# Mutating a minibinder against a halobacterial DsrE/DsrF-like family protein

Target sequence: MTDAAILVLAGTESPADLGRVVNALQTTREFDEEGDDVELIFDGAGTQWVGKLEDEGHDYHALYDSVSHLVSACDYCVSAYDVDDSVAESAAERVDEYEGHPSVRSLVAEGAEVVTF

Starting binder sequence: QRRSAADSRPLRRAKRKALRGLLRAGSIKKLDESEAARQEENDEGREFAEIFREVVREQAEASGNPDIPISDFDRAELVRQARKRYRRRNAQ

This is the structural model for those sequences.
């Protein structure tokens, strides 16, 4: 049973968006360090972050790398935002639970805390 | 019609749990000797865990140093290689 699902919905266009992603990464790490079962899901415009964070030169690559084993990406959204190649070359697993997307409803139904950024 | 390559939620959970244990081992030698990690692996995650061990062993062998710390590798790359190999072996 999943204890928490951290959804990154923020796009990549503004400094505020970077702040949201960094907070999502920090939150994911905190859950993981406490021994909780946490999944970090890049969804919607958020799928564009996977390739950026996989770049070893990114300021937050090390933080991402520390949680990379927890990373998933929305299968439909990866195609919709044209990030197929970068996600395929990443640690992210594809998620297709409901019409190509993560199933937020089923996470809630199983008692997971769903937190969006 | 081609099925999505996406893993089920239980399988993704099993893989994450296995990786957490294996990434704590610190080196390939300790990873091979980690009975606690193997005891925690369920049937769903066991194949993936062995594939991850294969990937790490190959990287250590290529470096010429079986005692090389796993932290000297990019973890995302090791995870990517293991997930790719798993998908290839489980493709229909």
């Amino acid at each position: 049973m999943t204890d928490a699902a951290i959804l990154v919905l923020a796009g990549t266009e503004s400094p505020a968006d970077l702040g949201r992603v960094v907070n999502a990464l920090q939150t994911t790490r905190e859950f993981d360090e406490e021994g909780d079962d946490v999944e970090l899901i890049f969804d919607g415009a958020g799928t564009q972050w996977v390739g950026k964070l996989e770049d070893e030169g990114h300021d937050y690559h090390a933080l991402y790398d520390s949680v990379s084993h927890l990373v998933s990406a929305c299968d439909y959204c990866v195609s919709a935002y044209d990030v197929d190649d970068s996600v395929a070359e990443s640690a992210a697993e594809r998620v297709d639970e409901y019409e190509g997307h993560p199933s937020v409803r089923s996470l809630v139904a199983e008692g997971a805390e769903v937190v969006t950024f | 019609q081609r099925r999505s390559a996406a893993d089920s939620r239980p399988l993704r959970r099993a893989k994450r749990k296995a990786l957490r244990g294996l990434l704590r081992a610190g080196s390939i030698k300790k990873l091979d000797e980690s009975e606690a990690a193997r005891q925690e692996e369920n049937d769903e995650g066991r194949e993936f865990a062995e594939i991850f061990r294969e990937v790490v062993r190959e990287q250590a062998e290529a470096s010429g140093n079986p005692d090389i710390p796993i932290s000297d590798f990019d973890r995302a790359e090791l995870v990517r290689q293991a997930r790719k190999r798993y998908r290839r072996r489980n493709a229909q």

All structures and outcomes here are computed predictions rather than measurements.

## Design 1: D74->K

The binder's loop residue D74 hydrogen-bonds to target H61 and sits near the like charges of target E56 and D65. In this model, D74->K appears to leave the binder far worse at binding, so the starting binder remains the parent sequence.

No reliable pose emerges. Lysine looks complementary to the nearby acids, but its length may be a poor fit.

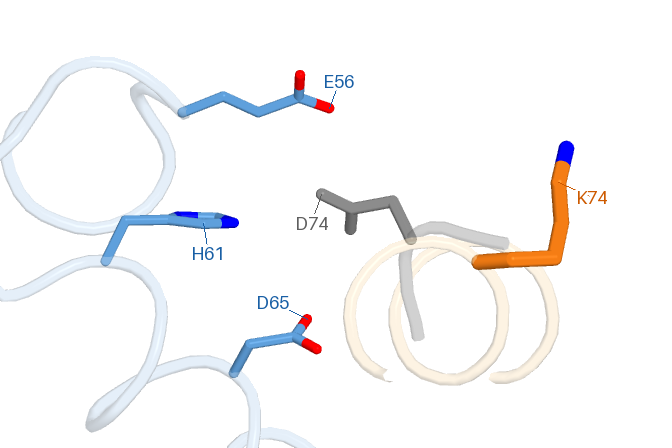
D74->K overlaid on the parent's pose, with the old side chain gray, the new one orange, and target E56, H61 and D65 blue. Throughout, dashed lines are the polar contacts of just the one model drawn; the discussion ignores those that don't recur across predictions.

## Design 2: R12->Y/R20->L/L23->Q

In binder helix 1, R12 forms salt bridges with target E39 and E97, R20 pairs with target D32, and L23 rests against target H69. Predicted binding is greatly weakened relative to the parent sequence.

The variant cannot be placed with confidence. Lost charge pairing is a plausible cause, though the three mutations cannot be judged separately.

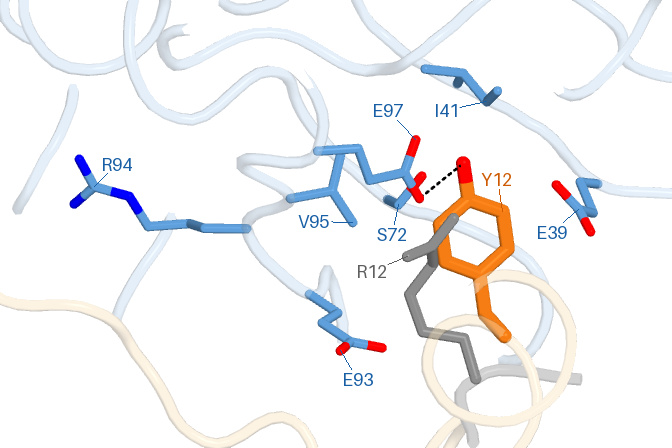
R12->Y among target E39, V95 and E97.

## Design 3: R38->D/A76->S

R38, in binder helix 2, has no steady target contact, while A76, in helix 4, hydrogen-bonds through its backbone to target D65. Think of this pair as a predicted upgrade to binding. Both mutations enter the parent sequence.

S76 keeps the backbone bond and adds hydrogen bonds to target E54 and D65, while binder D38 stays out of contact. A small hydroxyl suits these carboxylates and may explain the gain, although neither mutation is tested alone.

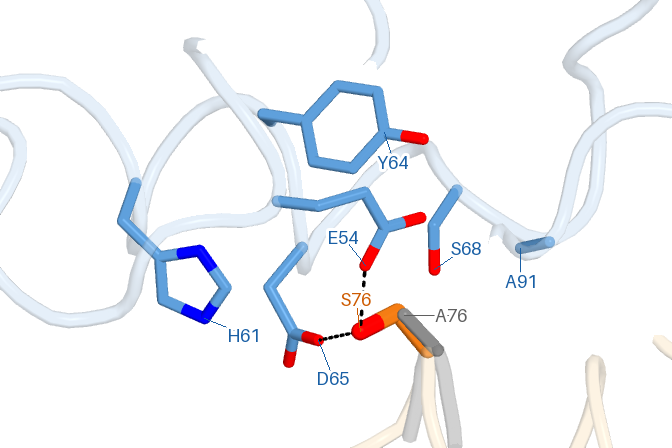
A76->S beside target E54, D65 and S68.

## Design 4: R9->K/R16->H/L19->F

In binder helix 1, R9 forms salt bridges with target E97 and E110, R16 does so with target D37 and E39, and L19 touches target H69. This set is predicted to fall far short of the parent sequence.

No convincing complex forms in the model. Lysine offers fewer hydrogen bonds than arginine, histidine is shorter and mostly neutral, and phenylalanine adds bulk, so any of them could contribute.

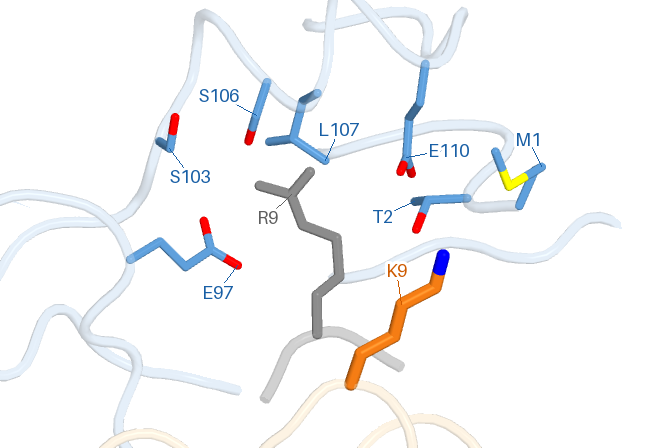
R9->K overlaid on the parent's pose, near target E97, S106 and E110.

## Design 5: R12->E/R75->K/R83->L

Binder R12 bridges target E39 and E97. In binder helix 4, R75 hydrogen-bonds to target D65, S66 and H69, while R83 pairs with target E93. The variant is expected to bind far less tightly than the parent sequence.

Its pose is uncertain. Glutamate at position 12 would probably repel the target's acids, and the other mutations may strip polar contacts from helix 4.

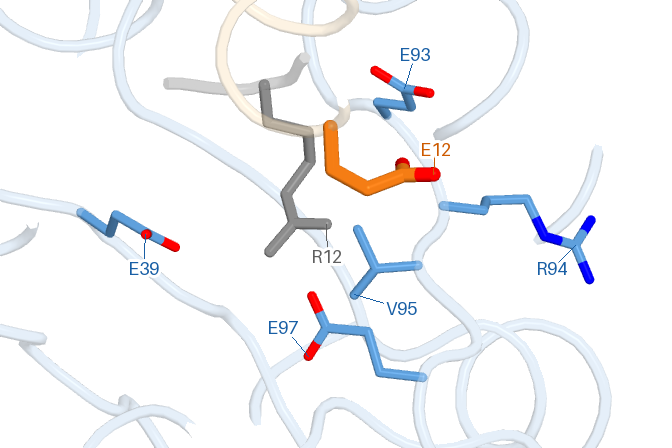
R12->E with target E39, E93 and E97.

## Design 6: R9->I

Besides its salt bridges, binder R9 hydrogen-bonds to target S106 and the backbone of S103, and lies against L107. The modelled variant engages the target far less strongly than the parent sequence does.

This mutation alone is enough to lose a dependable pose. The likely reason is that isoleucine supplies neither the charge nor the hydrogen-bond donors that this polar site accepts.

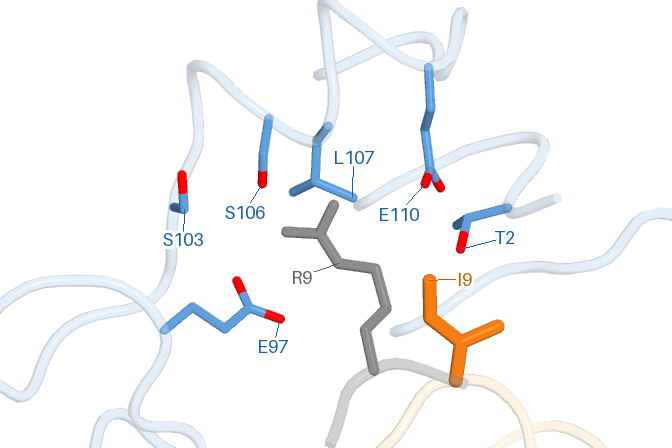
R9->I overlaid on the parent's pose, near target E97, S103, L107 and E110.

## Design 7: R9->H/R75->K

Binder R9 reaches target E97 and E110, while R75 lies along target D65 and S66 and bonds to H69. In this model, the pair appears to make a much poorer binder than the parent sequence.

The new contacts cannot be read reliably. Both replacements lack arginine's long reach and branched guanidinium tip, which may be needed to hold several partners at once.

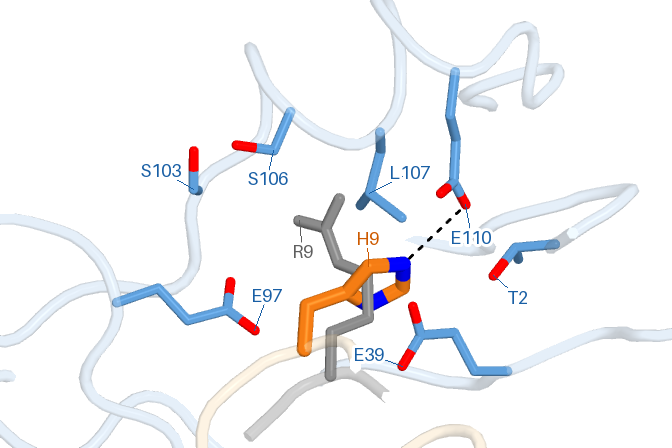
R9->H with target E97, S106 and E110.

## Design 8: R12->K/D74->N/S76->Q

Binder R12 pairs with target E39 and E97, D74 bonds to target H61, and S76 bonds to target E54 and D65. The computed verdict is sharply weakened binding relative to the parent sequence.

The model settles on no trustworthy pose. Although the mutations look conservative, lysine may not span both acids, and glutamine may be too long for serine's place.

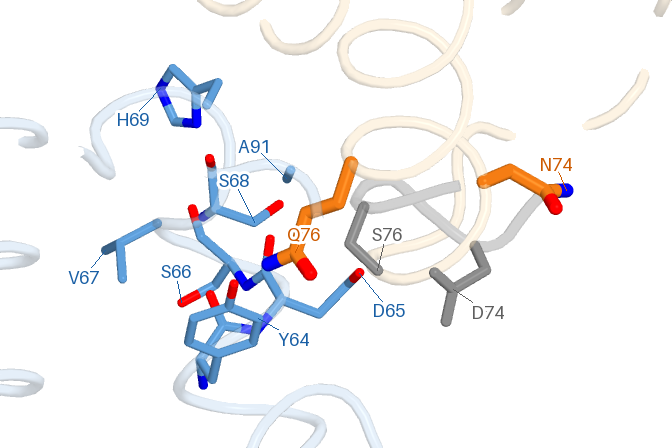
S76->Q and D74->N overlaid on the parent's pose, near target Y64, D65 and S68.

## Design 9: R12->L/R20->F/D74->G

Binder R12 and R20 both pair with target acids, and R20 also bonds to the backbone of target G35 and D36. Binder D74 contacts target H61. Consider this set a large predicted downgrade from the parent sequence.

No credible pose results. Hydrophobic side chains cannot replace salt bridges, and glycine may loosen the loop, but their shares in the loss are unknown.

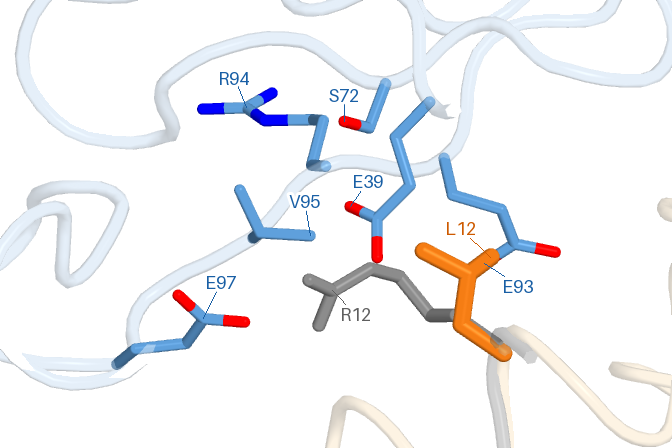
R12->L with target E39, V95 and E97.

## Design 10: R9->V/R75->I

Binder R9 ties helix 1 to target E97 and E110, and R75 ties helix 4 to target S66 and H69. In the prediction, this pair underperforms the parent sequence by a wide margin.

The binder's placement is unresolved. Short, branched hydrocarbons presumably leave the arginines' polar partners unsatisfied.

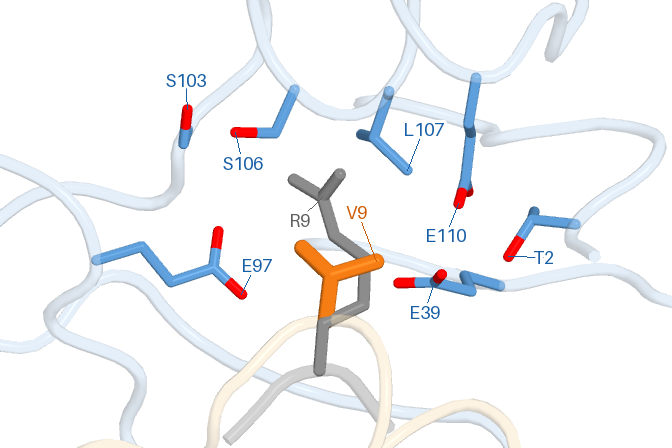
R9->V with target E97, S106 and E110.

## Design 11: D74->S

Binder D74 still bonds to target H61 while sitting near the acidic target residues E56 and D65. The variant is expected to bind more tightly than the parent sequence, and S74 is carried forward.

S74 only grazes target D65, and binder R75 now also nestles against target H69. Serine probably relieves charge repulsion without adding bulk, which would explain why it fares differently from lysine.

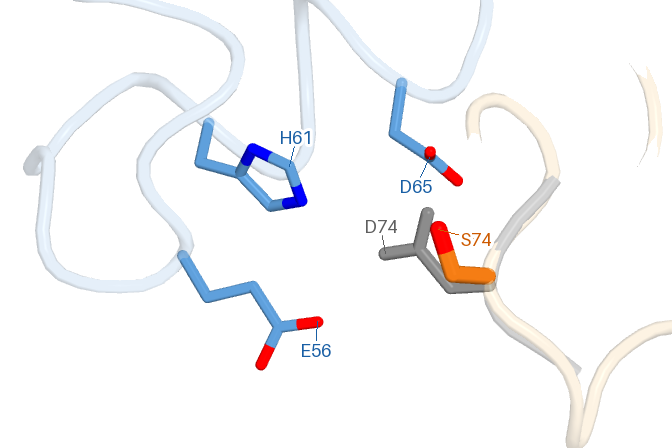
D74->S with target E56, H61 and D65.

## Design 12: S74->K/S76->Q

Binder S74 brushes target D65, while S76 hydrogen-bonds to target E54, D65 and S68. As modelled, the variant engages the target much more weakly than the parent sequence does.

It has no well-defined pose. Long side chains may crowd the start of helix 4, though lysine at position 74 could account for the loss by itself.

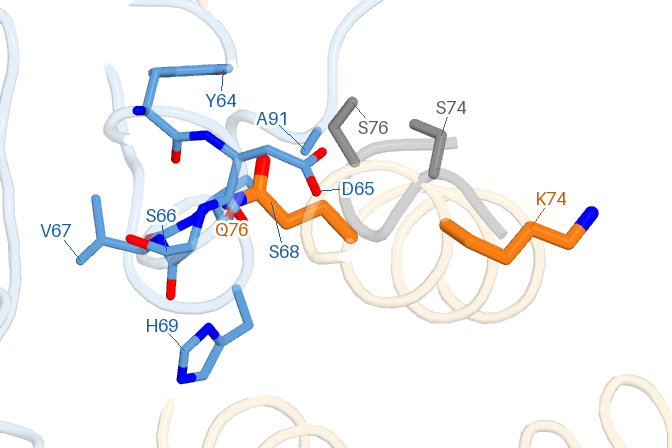
S76->Q and S74->K overlaid on the parent's pose, near target D65, S68 and H69.

## Design 13: Q1->N/L19->V/A49->G

Binder L19 leans on target H69, while the terminal Q1 and helix 3's A49 make no lasting target contact. In this model, the set appears to leave the binder better at binding, and it becomes the parent sequence.

V19 still touches target H69, and binder N1 and G49 remain out of contact. Binder R80 loses a salt bridge to target E89, and R83 a hydrogen bond to the backbone of target V71. These contacts do not explain the gain.

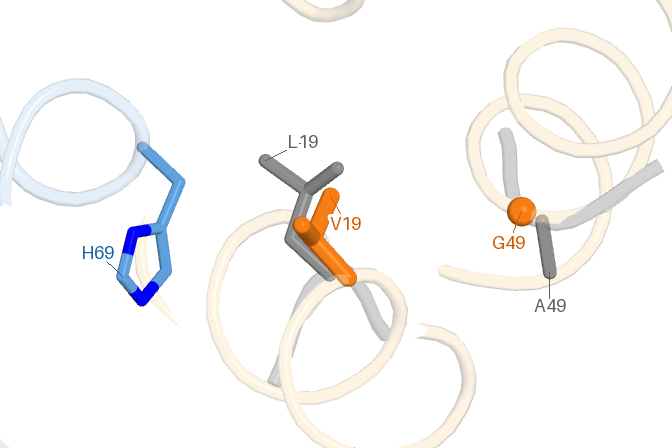
L19->V and A49->G, with target H69.

## Design 14: R2->P/K17->L/E54->S

Binder R2 in the opening loop, K17 in helix 1 and E54 in helix 3 all lack steady target contacts. Predicted binding is about unchanged, and the parent sequence is kept.

Only L17 gains a contact, against target D37. A hydrocarbon beside a carboxylate probably offers little.

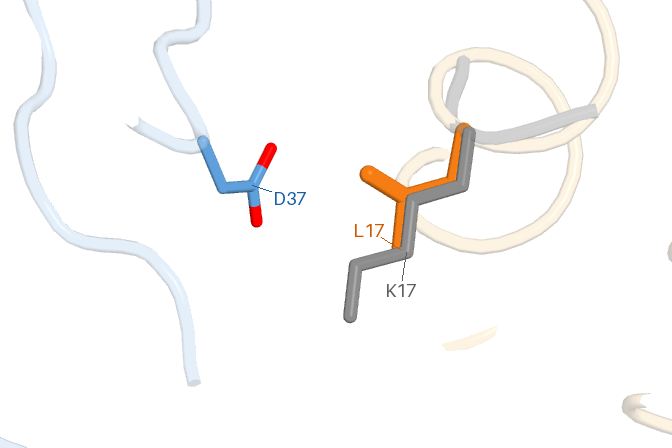
K17->L beside target D37.

## Design 15: K17->L/Q59->K/N65->D

None of binder K17, helix 3's Q59 or the binder's loop residue N65 consistently touches the target. Think of this set as a large downgrade to predicted binding, which leaves the parent sequence in place.

The new residues make no steady contact either. However, binder R9 loses its contacts with target S103, S106 and L107, while binder L11 and R12 now touch target E93 and K15 bonds to the backbone of target A91. This suggests an indirect shift of helix 1.

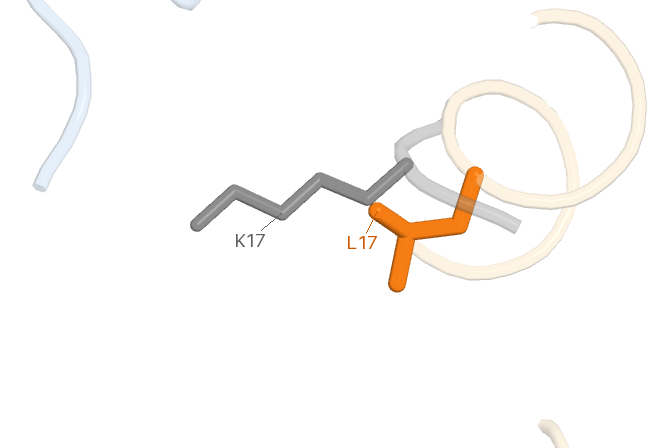
K17->L, with no target residue close enough to draw.

## Design 16: K15->R

K15, in binder helix 1, forms a salt bridge with target E93. The mutation is predicted to underperform the parent sequence and is not kept.

R15 retains the bridge, and binder R12 now also touches target E93. Crowding around that acid is possible, but the contacts give no clear cause.

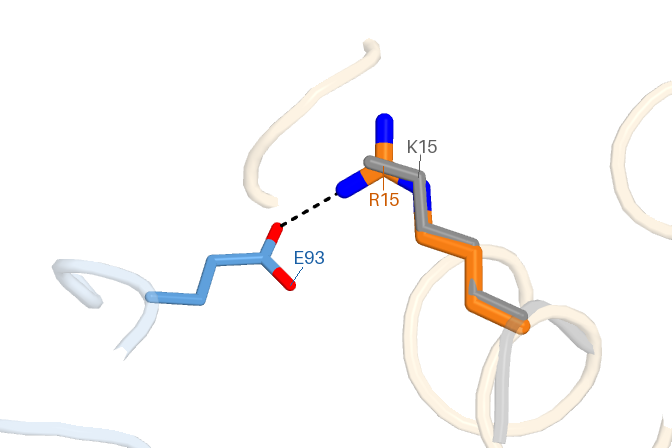
K15->R beside target E93.

## What the predictions favor

The best binder is design 13, which carries Q1->N/L19->V/R38->D/A49->G/D74->S/A76->S. It has a confidently modelled interface and is predicted to bind far better than the start.

Final sequence: NRRSAADSRPLRRAKRKAVRGLLRAGSIKKLDESEAADQEENDEGREFGEIFREVVREQAEASGNPDIPISDFSRSELVRQARKRYRRRNAQ

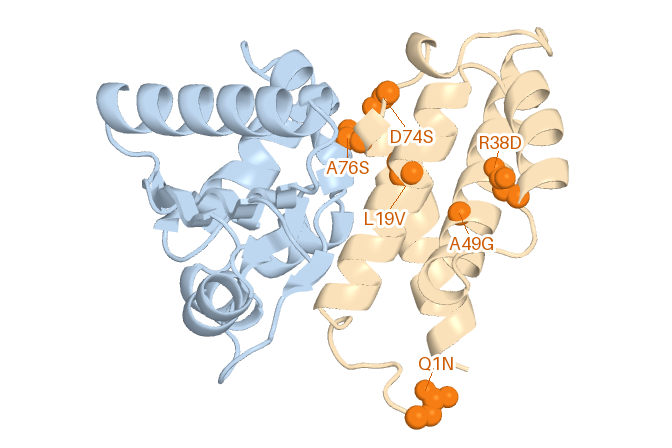
The final complex, with the target pale blue, the binder pale orange and the mutated side chains as orange spheres.

The predictions favor arginines that meet this acidic surface with both charge and hydrogen bonds. In helix 1, binder R9 pairs with target E97 and E110, R12 with E39 and E97, R16 with D37 and E39, and R20 with D32. In helix 4, binder R75 holds target S66 and H69, and R83 pairs with target E93. Of these arginines only R9 is tested alone, so the case for the others rests on contacts and combined mutations.

They also favor small polar side chains at binder positions 74 and 76, where both serines hydrogen-bond to target D65 in the final model. Lysine is preferred to arginine at position 15, and the aliphatic binder residues V19, L23 and V79 cover target H69.

The predictions argue against replacing the interface arginines, even with lysine, and against long side chains at position 74 and possibly 76. They also caution against assuming that mutations outside the interface are harmless.